The binder covered a largely helical surface of a bacterial DUF2384 domain-containing protein, where alanines, leucine, isoleucines and a tyrosine formed a nonpolar patch edged by charged side chains. All structures and binding effects described here were computed rather than measured.

Target sequence: MVKTPTEAEKATAGLTAFFSITDEWGLSNDQQRVLLGDPGRTTFFDWKKTRHGKLSRDTIDRLSYLLGIYKALHILFTEKTAQEWLTNPNADPLFGGLSPLDYLLNGRLAALYEVRRYLDHARG

Starting binder, a 63-residue minibinder: SNELLKLVDKFFALPKALDSLKKEFIDFLKNGKSSEEKIKEVKKKIKKYSKEFDEIEDIFGKF

A model of the two together, with the target as the first chain:
């Protein structure tokens, strides 16, 4: 049974999941910072080392969308195919020839929302 | 307690379980060996794990 978690517990769980996902995707430190909303380098490395920190609403929303993207990918695809989907150029009008990963890295919070929504619709 | 971290661990275990089931399902289709009963069983397991995935993600999304 999950009790009501504290904000600190949520942040630790969210950061743990984030680094697990983005390390699995092979992202660099700079790419990870982009997906987190460009925290300062000191703050970023403290988060990566400790899995602790006070997260802004924007960062929390980013983590939530990213978890949803990861979930949808692994419902739709095998692990290998999920990786290939992320990195291969995609002609769908949403991506316009960018890979979905590049679309996420070049966009803001809205890009995370749009990719999550796209994948959720693909599930049916 | 670290119940939320246990859910994170389970969250990352689900892709491997789903992957195995999806490969099994594809193999059944390619080989033409599968009974309707076996295909139905695999689909049911995939649906169960996908729902569990959604439930865990929903807990995180309420933050």
């Amino acid at each position: 049974m999950v009790k009501t978690p504290t904000e600190a517990e949520k942040a630790t769980a969210g950061l743990t999941a984030f680094f697990s996902i983005t390390d699995e995707w092979g992202l660099s430190n700079d790419q990870q910072r982009v997906l987190l909303g460009d925290p300062g380098r000191t703050t970023f490395f403290d988060w990566k080392k400790t899995r602790h920190g006070k997260l802004s609403r924007d960062t929390i929303d980013r983590l939530s969308y990213l978890l949803g993207i990861y979930k949808a990918l692994h419902i739709l695809f095998t692990e290998k195919t999920a990786q290939e989907w992320l990195t291969n150029p995609n002609a769908d009008p949403l991506f316009g020839g960018l890979s979905p990963l590049d679309y996420l890295l070049n966009g803001r919070l809205a890009a995370l929302y749009e990719v999550r929504r796209y994948l959720d619709h693909a599930r049916g | 307690s670290n119940e939320l971290l246990k859910l994170v661990d389970k969250f990352f275990a689900l892709p491997k379980a789903l992957d195995s089931l999806k490969k099994e399902f594809i193999d059944f289709l390619k080989n033409g060996k599968s009974s309707e009963e076996k295909i139905k069983e695999v689909k049911k397991k995939i649906k169960k794990y996908s729902k569990e995935f959604d439930e865990i993600e929903d807990i995180f999304g309420k933050f």

The binder laid two helices across this surface, the first presenting V8, F11 and F12, and the second F53, E57 and F60. Each trial mutated the best design so far, called the template, and was compared with it.

Trial 1 made K22N, and predicted affinity for the target was reduced. In helix 1, K22 had hydrogen-bonded to the backbone of target H74, I75 and F77, where a helix ends. Lysine suits the exposed carbonyls at such a site, and the shorter, neutral asparagine probably could not replace it. The variant had no reliable bound structure.

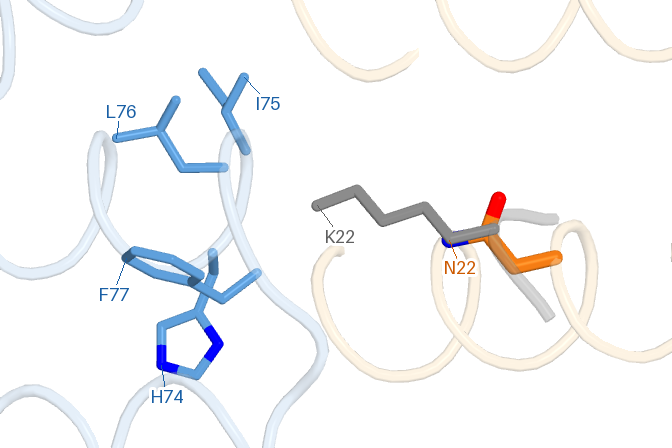
K22N beside target H74, I75, L76 and F77, with the old side chain gray, the new one orange and target residues blue. Throughout, dashed lines are the polar contacts of just the one model drawn; a bond that most other predictions lack is treated as absent in the text.

Trial 2 introduced S1M. Relative to the template, computed affinity was neither clearly raised nor lowered. The serine had only grazed target E9, whereas methionine lay against E9 and T12. Extra contact at a mobile chain end may be worth little, and the mutation was not kept.

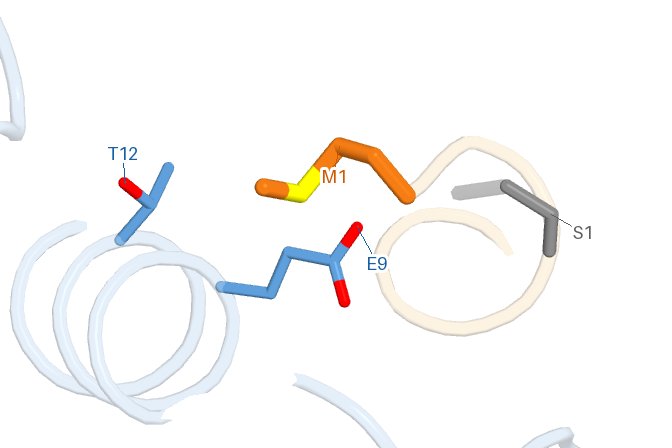
S1M with target E9 and T12.

After F12S+F53L in trial 3, the binder was predicted to bind more loosely. F12 had rested on target A17, S20, I21 and Y70, and F53 on target K71, H74 and I75. Removing a ring from each helix probably cost buried surface, but the new contacts were uncertain and neither mutation could be blamed alone.

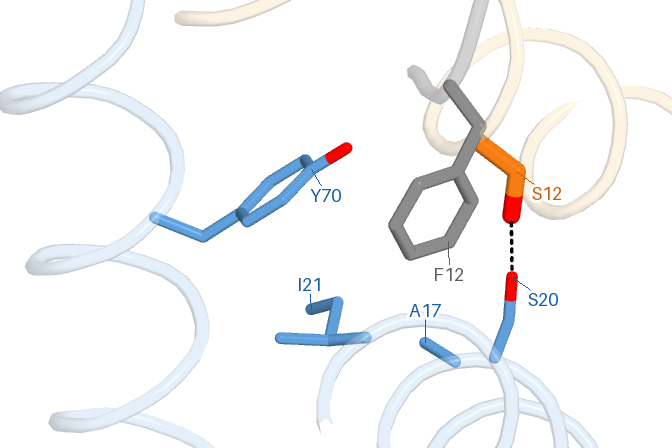
F12S with target A17, S20, I21 and Y70.

Modelled affinity after L18K, in trial 4, was reduced. L18, in helix 1, had only brushed target H74 and I75, and the variant could not be placed with confidence, so contacts explained little. A charge may have been unwelcome so near the target's isoleucine.

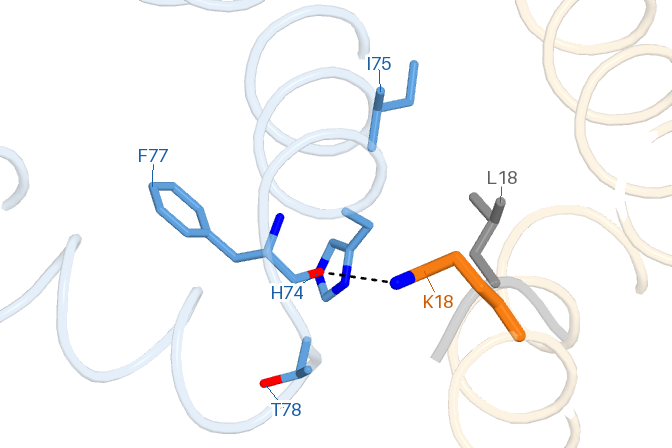
L18K with target H74, I75, F77 and T78.

Trial 5 tested K16F, which lowered predicted affinity relative to the template. K16 had reached from helix 1 to form a salt bridge with target E79. Where the ring settled was unclear, but phenylalanine cannot pair with a carboxylate, a plausible reason for the loss.

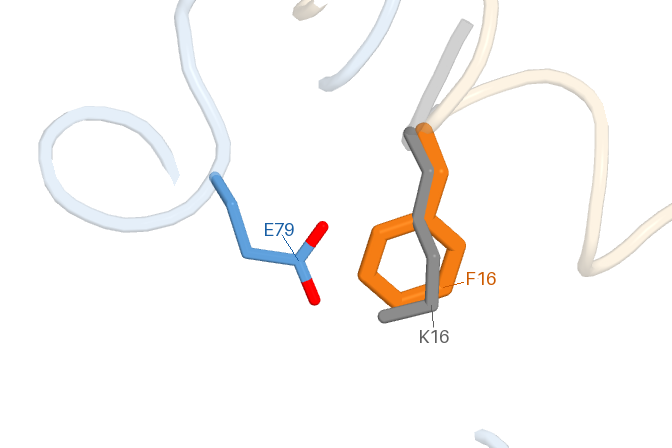
K16F with target E79.

With L7I+D19R in trial 6, looser binding was expected. In helix 1, L7 had touched target V2, while D19 had contacted target T78 and hydrogen-bonded to the backbone of E79. Arginine removed a like-charge pairing with that glutamate, but perhaps sacrificed the hydrogen bond. No dependable pose emerged, and the isoleucine could also have been responsible.

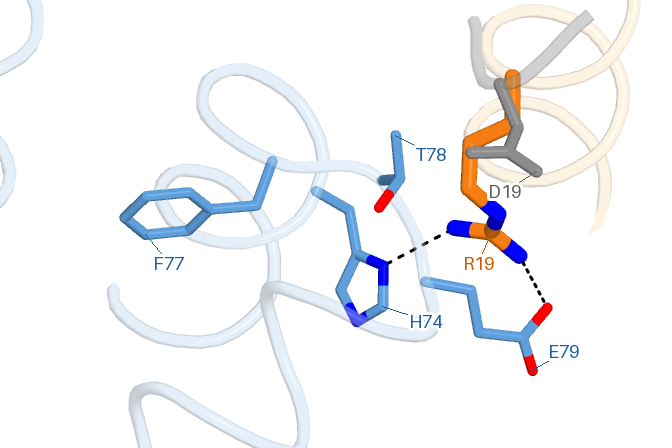
D19R with target H74, F77, T78 and E79.

Computed affinity after F12D, in trial 7, fell. This time the ring against target A17, S20, I21 and Y70 was replaced on its own. Although the new arrangement was unresolved, the result suggested that this mostly nonpolar site preferred a large hydrophobic group to a small charged one, which is costly to strip of water.

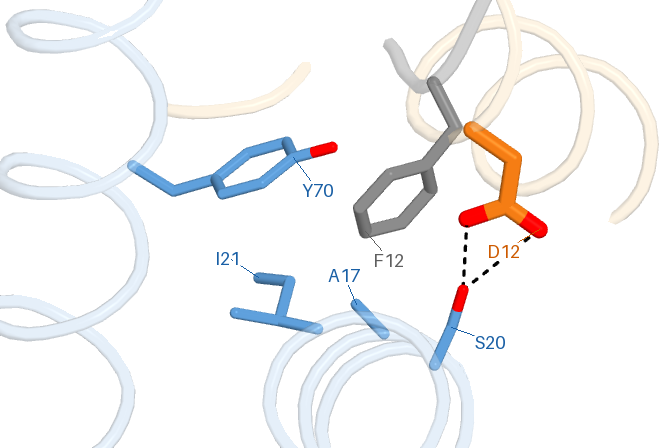
F12D with target A17, S20, I21 and Y70.

Trial 8 combined K22N+G61D, and predicted affinity was lower than the template's. G61, in helix 2, had scarcely reached target S64, while K22 had held the target backbone at three residues. The variant gave no trustworthy complex. Because K22N had already been unfavorable alone, the pair said little about G61D.

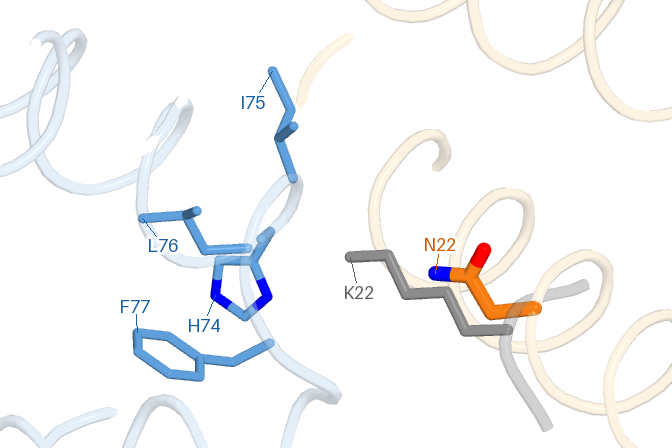
K22N with target H74, I75, L76 and F77.

After K22I+F53M in trial 9, the binder was modelled as binding more weakly. An isoleucine side chain cannot donate the hydrogen bonds that K22 had made, and flexible methionine may have covered target K71, H74 and I75 less well than a flat ring. With no settled pose, either explanation remained possible.

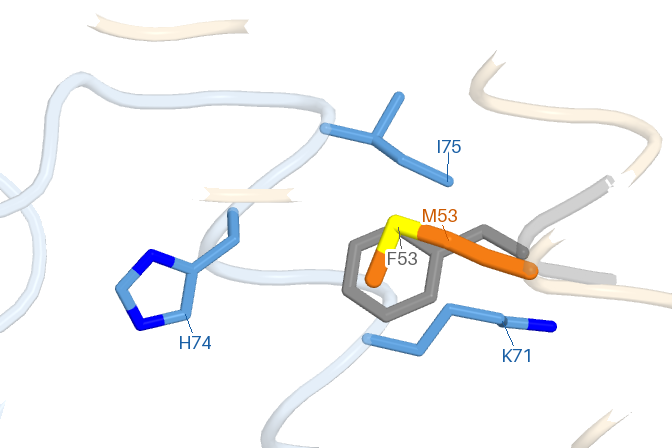
F53M with target K71, H74 and I75.

Expected affinity after V8T, in trial 10, was reduced. V8, in helix 1, had sat on target A13 and A17. Threonine has nearly the shape of valine but trades a methyl for a hydroxyl, to which alanine side chains offer no partner. Polarity was thus the likely cause, though the new contacts could not be established.

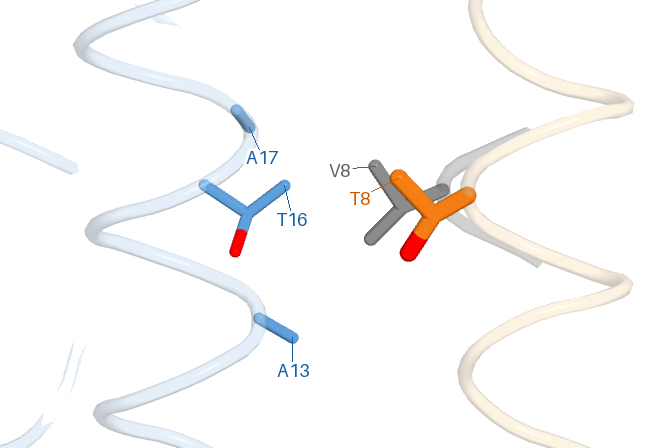
V8T with target A13, T16 and A17.

Trial 11 paired L18Y+F53Q, lowering computed affinity relative to the template. Both original residues had lain by target H74 and I75, one from each helix. Tyrosine may have crowded that space, or glutamine may have been too polar for it. The predicted complex was too uncertain to tell.

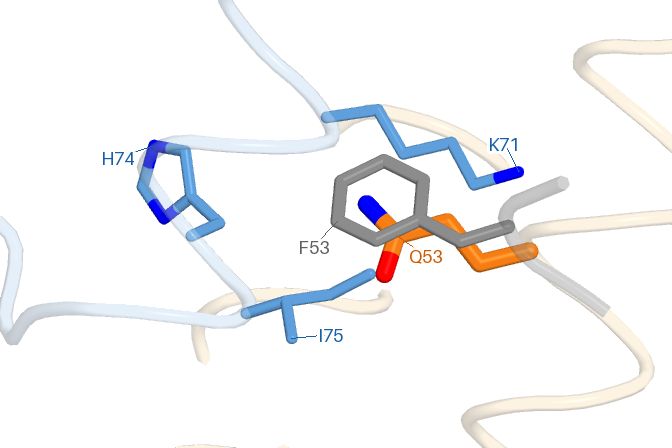
F53Q with target K71, H74 and I75.

After F60W in trial 12, the binder was predicted to bind about as before. F60, late in helix 2, had contacted target A13 and L67, and tryptophan added target G14 and S64. The site apparently had room for a larger ring without rewarding it, so the starting design remained the template.

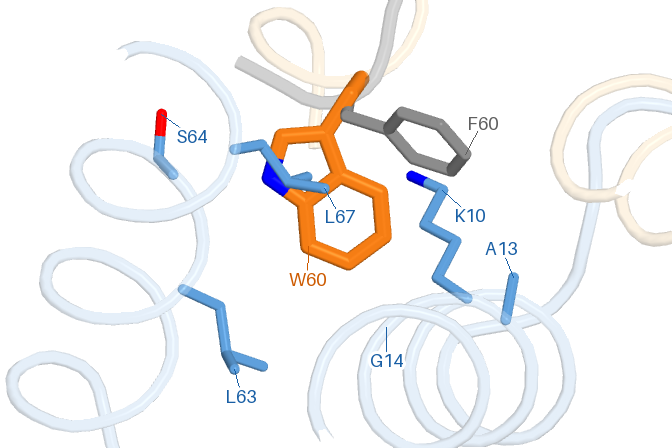
F60W with target K10, A13, G14, L63, S64 and L67.

Predicted affinity after F63L, in trial 13, improved. The binder's terminal phenylalanine had leaned on target K10, whereas leucine only skimmed target I60. These contacts did not explain the gain. F63L was carried forward in the new template.

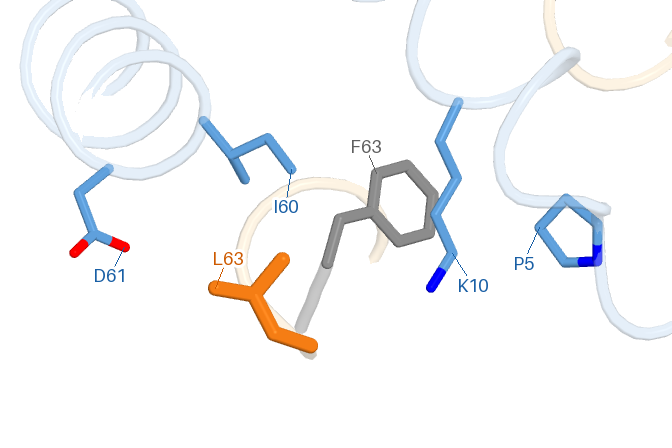
F63L with target P5, K10, I60 and D61.

Trial 14 made G61D alone. Relative to the template, computed affinity was raised greatly. Where glycine had offered almost nothing, aspartate hydrogen-bonded to target S64 and formed a salt bridge with target R116. Binder E57 also gained contact with target L67, and the backbone of binder L63 bonded to target K10. The short carboxylate seemed well matched to the neighboring hydroxyl and positive charge, and replacing glycine may also have steadied helix 2. G61D joined the template. In trial 8, K22N may have masked this benefit, although that design also lacked F63L.

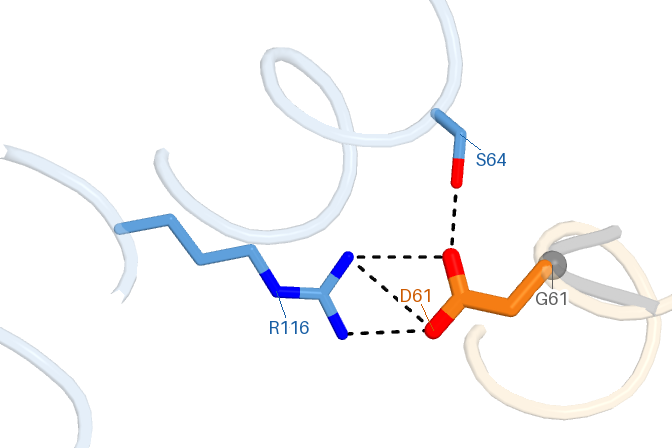
G61D with target S64 and R116.

After F12H+K22E in trial 15, the binder was expected to bind far more loosely. Histidine put a more polar ring at the position facing target A17, I21 and Y70. Glutamate reversed the charge of K22 and could not donate hydrogen bonds to the target backbone. Both probably hurt, though they were not separated and no convincing bound arrangement was found.

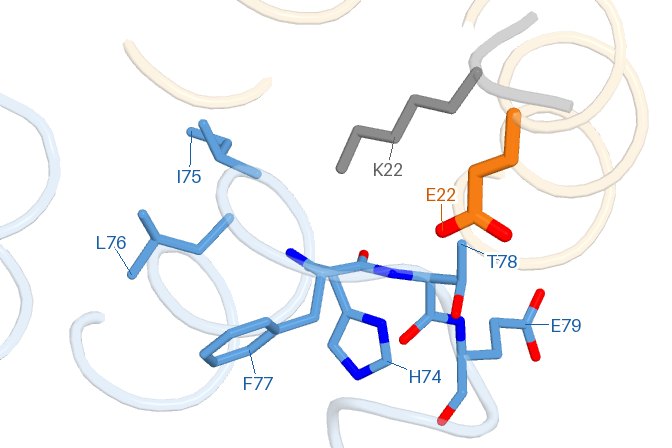
K22E laid onto the earlier design's pose, with target H74, I75, L76, F77, T78 and E79.

Modelled affinity after L5M+D19N, in trial 16, improved. Early in helix 1, L5 had touched target T12 and A13, and methionine instead met A13 and T16. N19 lost the aspartate's contact with target T78 but kept its packing and backbone hydrogen bond with target E79, now without two negative charges side by side. Relief of that repulsion was a plausible contributor, as was the altered methionine packing. Both mutations were kept.

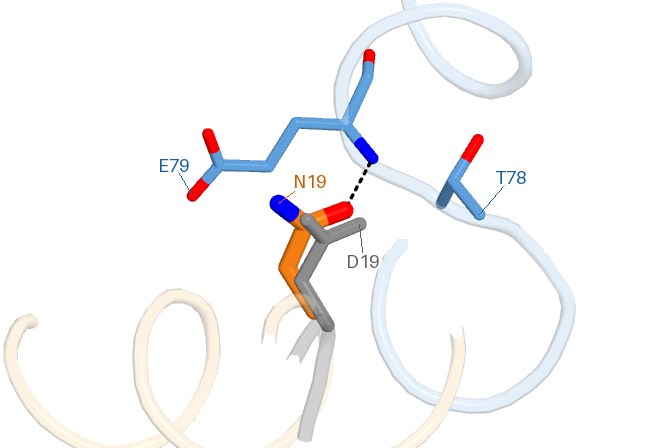
D19N with target T78 and E79.

Trial 17 introduced K22N+E57Q, and predicted affinity dropped below the template's. N22 made no lasting contact with the target, and binder N19 no longer lay against target E79. In helix 2, Q57 exchanged the glutamate's salt bridges with target K71 and R116 for hydrogen bonds to the backbone of target S64 and G68. Given trial 1, losing K22 was the likelier cause.

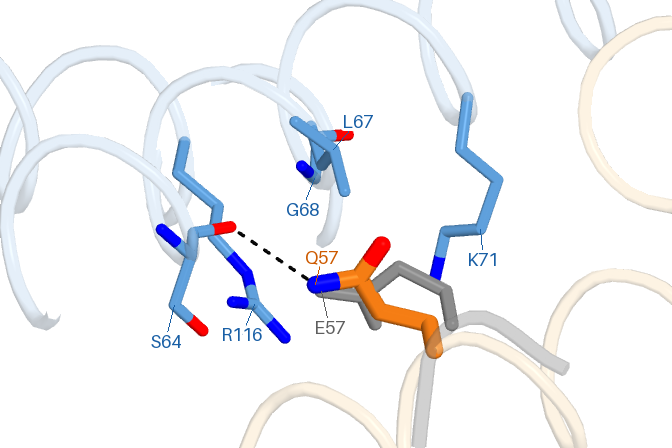
E57Q with target S64, L67, G68, K71 and R116.

After S1K+L18S in trial 18, much looser binding was predicted. In the template, the backbone of S1 had bonded to target E9, and L18 had rested against target I75. The variant's placement was uncertain. Since lysine retains that backbone and S1M had been tolerated, suspicion fell on the loss of leucine's nonpolar bulk, though L18S was not tested alone.

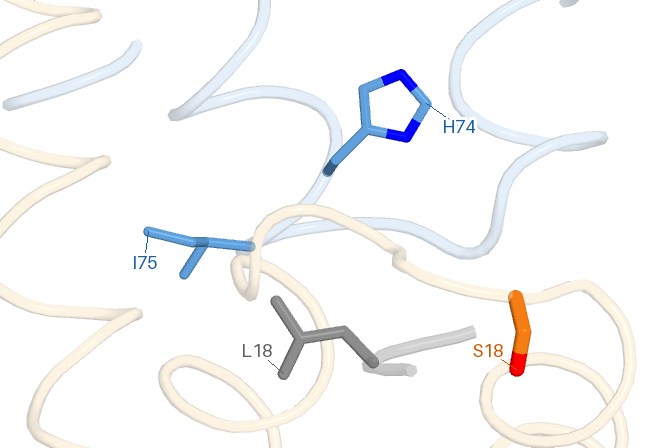
L18S laid onto the earlier design's pose, with target H74 and I75.

Computed affinity after P15A+E57Q, in trial 19, improved. A15 kept the proline's contacts with target Y70 and H74 while restoring a backbone amide hydrogen, which may have stabilized helix 1. Q57 again traded its salt bridges for bonds to the backbone of target S64 and G68, and lay against target L67, G68, K71 and R116. Binder L4 gained contact with target K10, and the backbone of binder L63 bonded to target R57. Both mutations were kept. Neither was isolated, but E57Q was evidently compatible with a predicted gain when K22 was present.

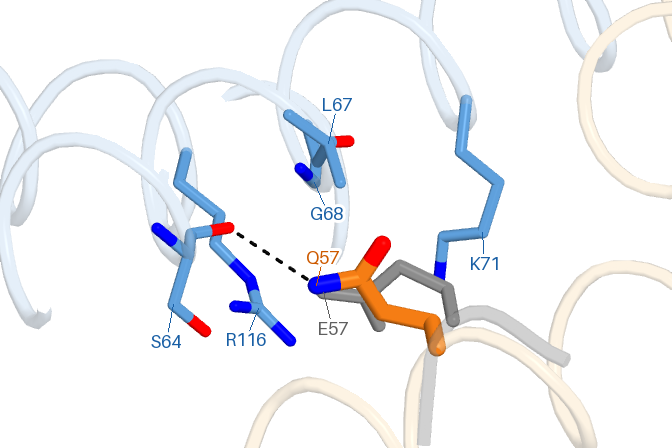
E57Q with target S64, L67, G68, K71 and R116.

The best design carried L5M+P15A+D19N+E57Q+G61D+F63L. Its interface was modelled with confidence, and it was predicted to bind far better than the starting binder.

Final sequence: SNELMKLVDKFFALAKALNSLKKEFIDFLKNGKSSEEKIKEVKKKIKKYSKEFDEIQDIFDKL

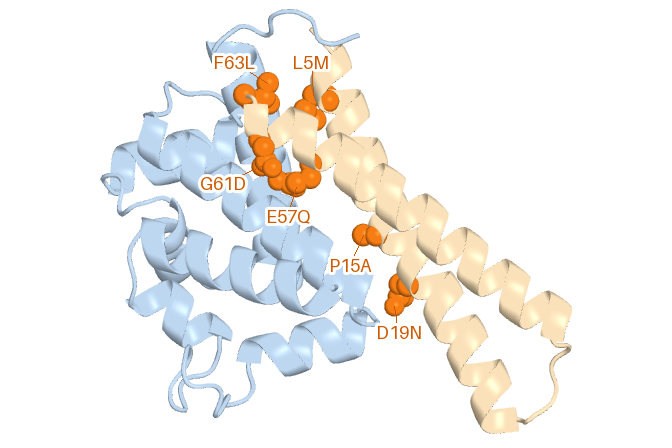
The whole final complex, with the target pale blue, the binder pale orange and side chains that differ from the start as orange spheres.

Against this target, the predictions favored a hydrophobic center bordered by well-placed polar groups. On the binder, that meant nonpolar V8 over target A13 and A17, aromatic F12 against target I21 and Y70, and L18 and F53 beside target I75, although F53 was only ever changed in pairs. Position 60 accepted either phenylalanine or tryptophan. Binder F11 lay on target L67, Y70 and K71, and binder D54 formed salt bridges with target K71 and R123, but neither was varied.

Among the binder's polar positions, the clearest predicted preferences were lysine at 22, reaching the backbone at the end of a target helix, and aspartate at 61, engaging target S64 and R116. Leucine was favored over phenylalanine at 63, while methionine at 5, alanine at 15 and neutral amides at 19 and 57 were supported only as members of pairs. The predictions argued against replacing K22, putting phenylalanine in place of K16, or bringing polar or charged side chains into positions 8, 12 and 18.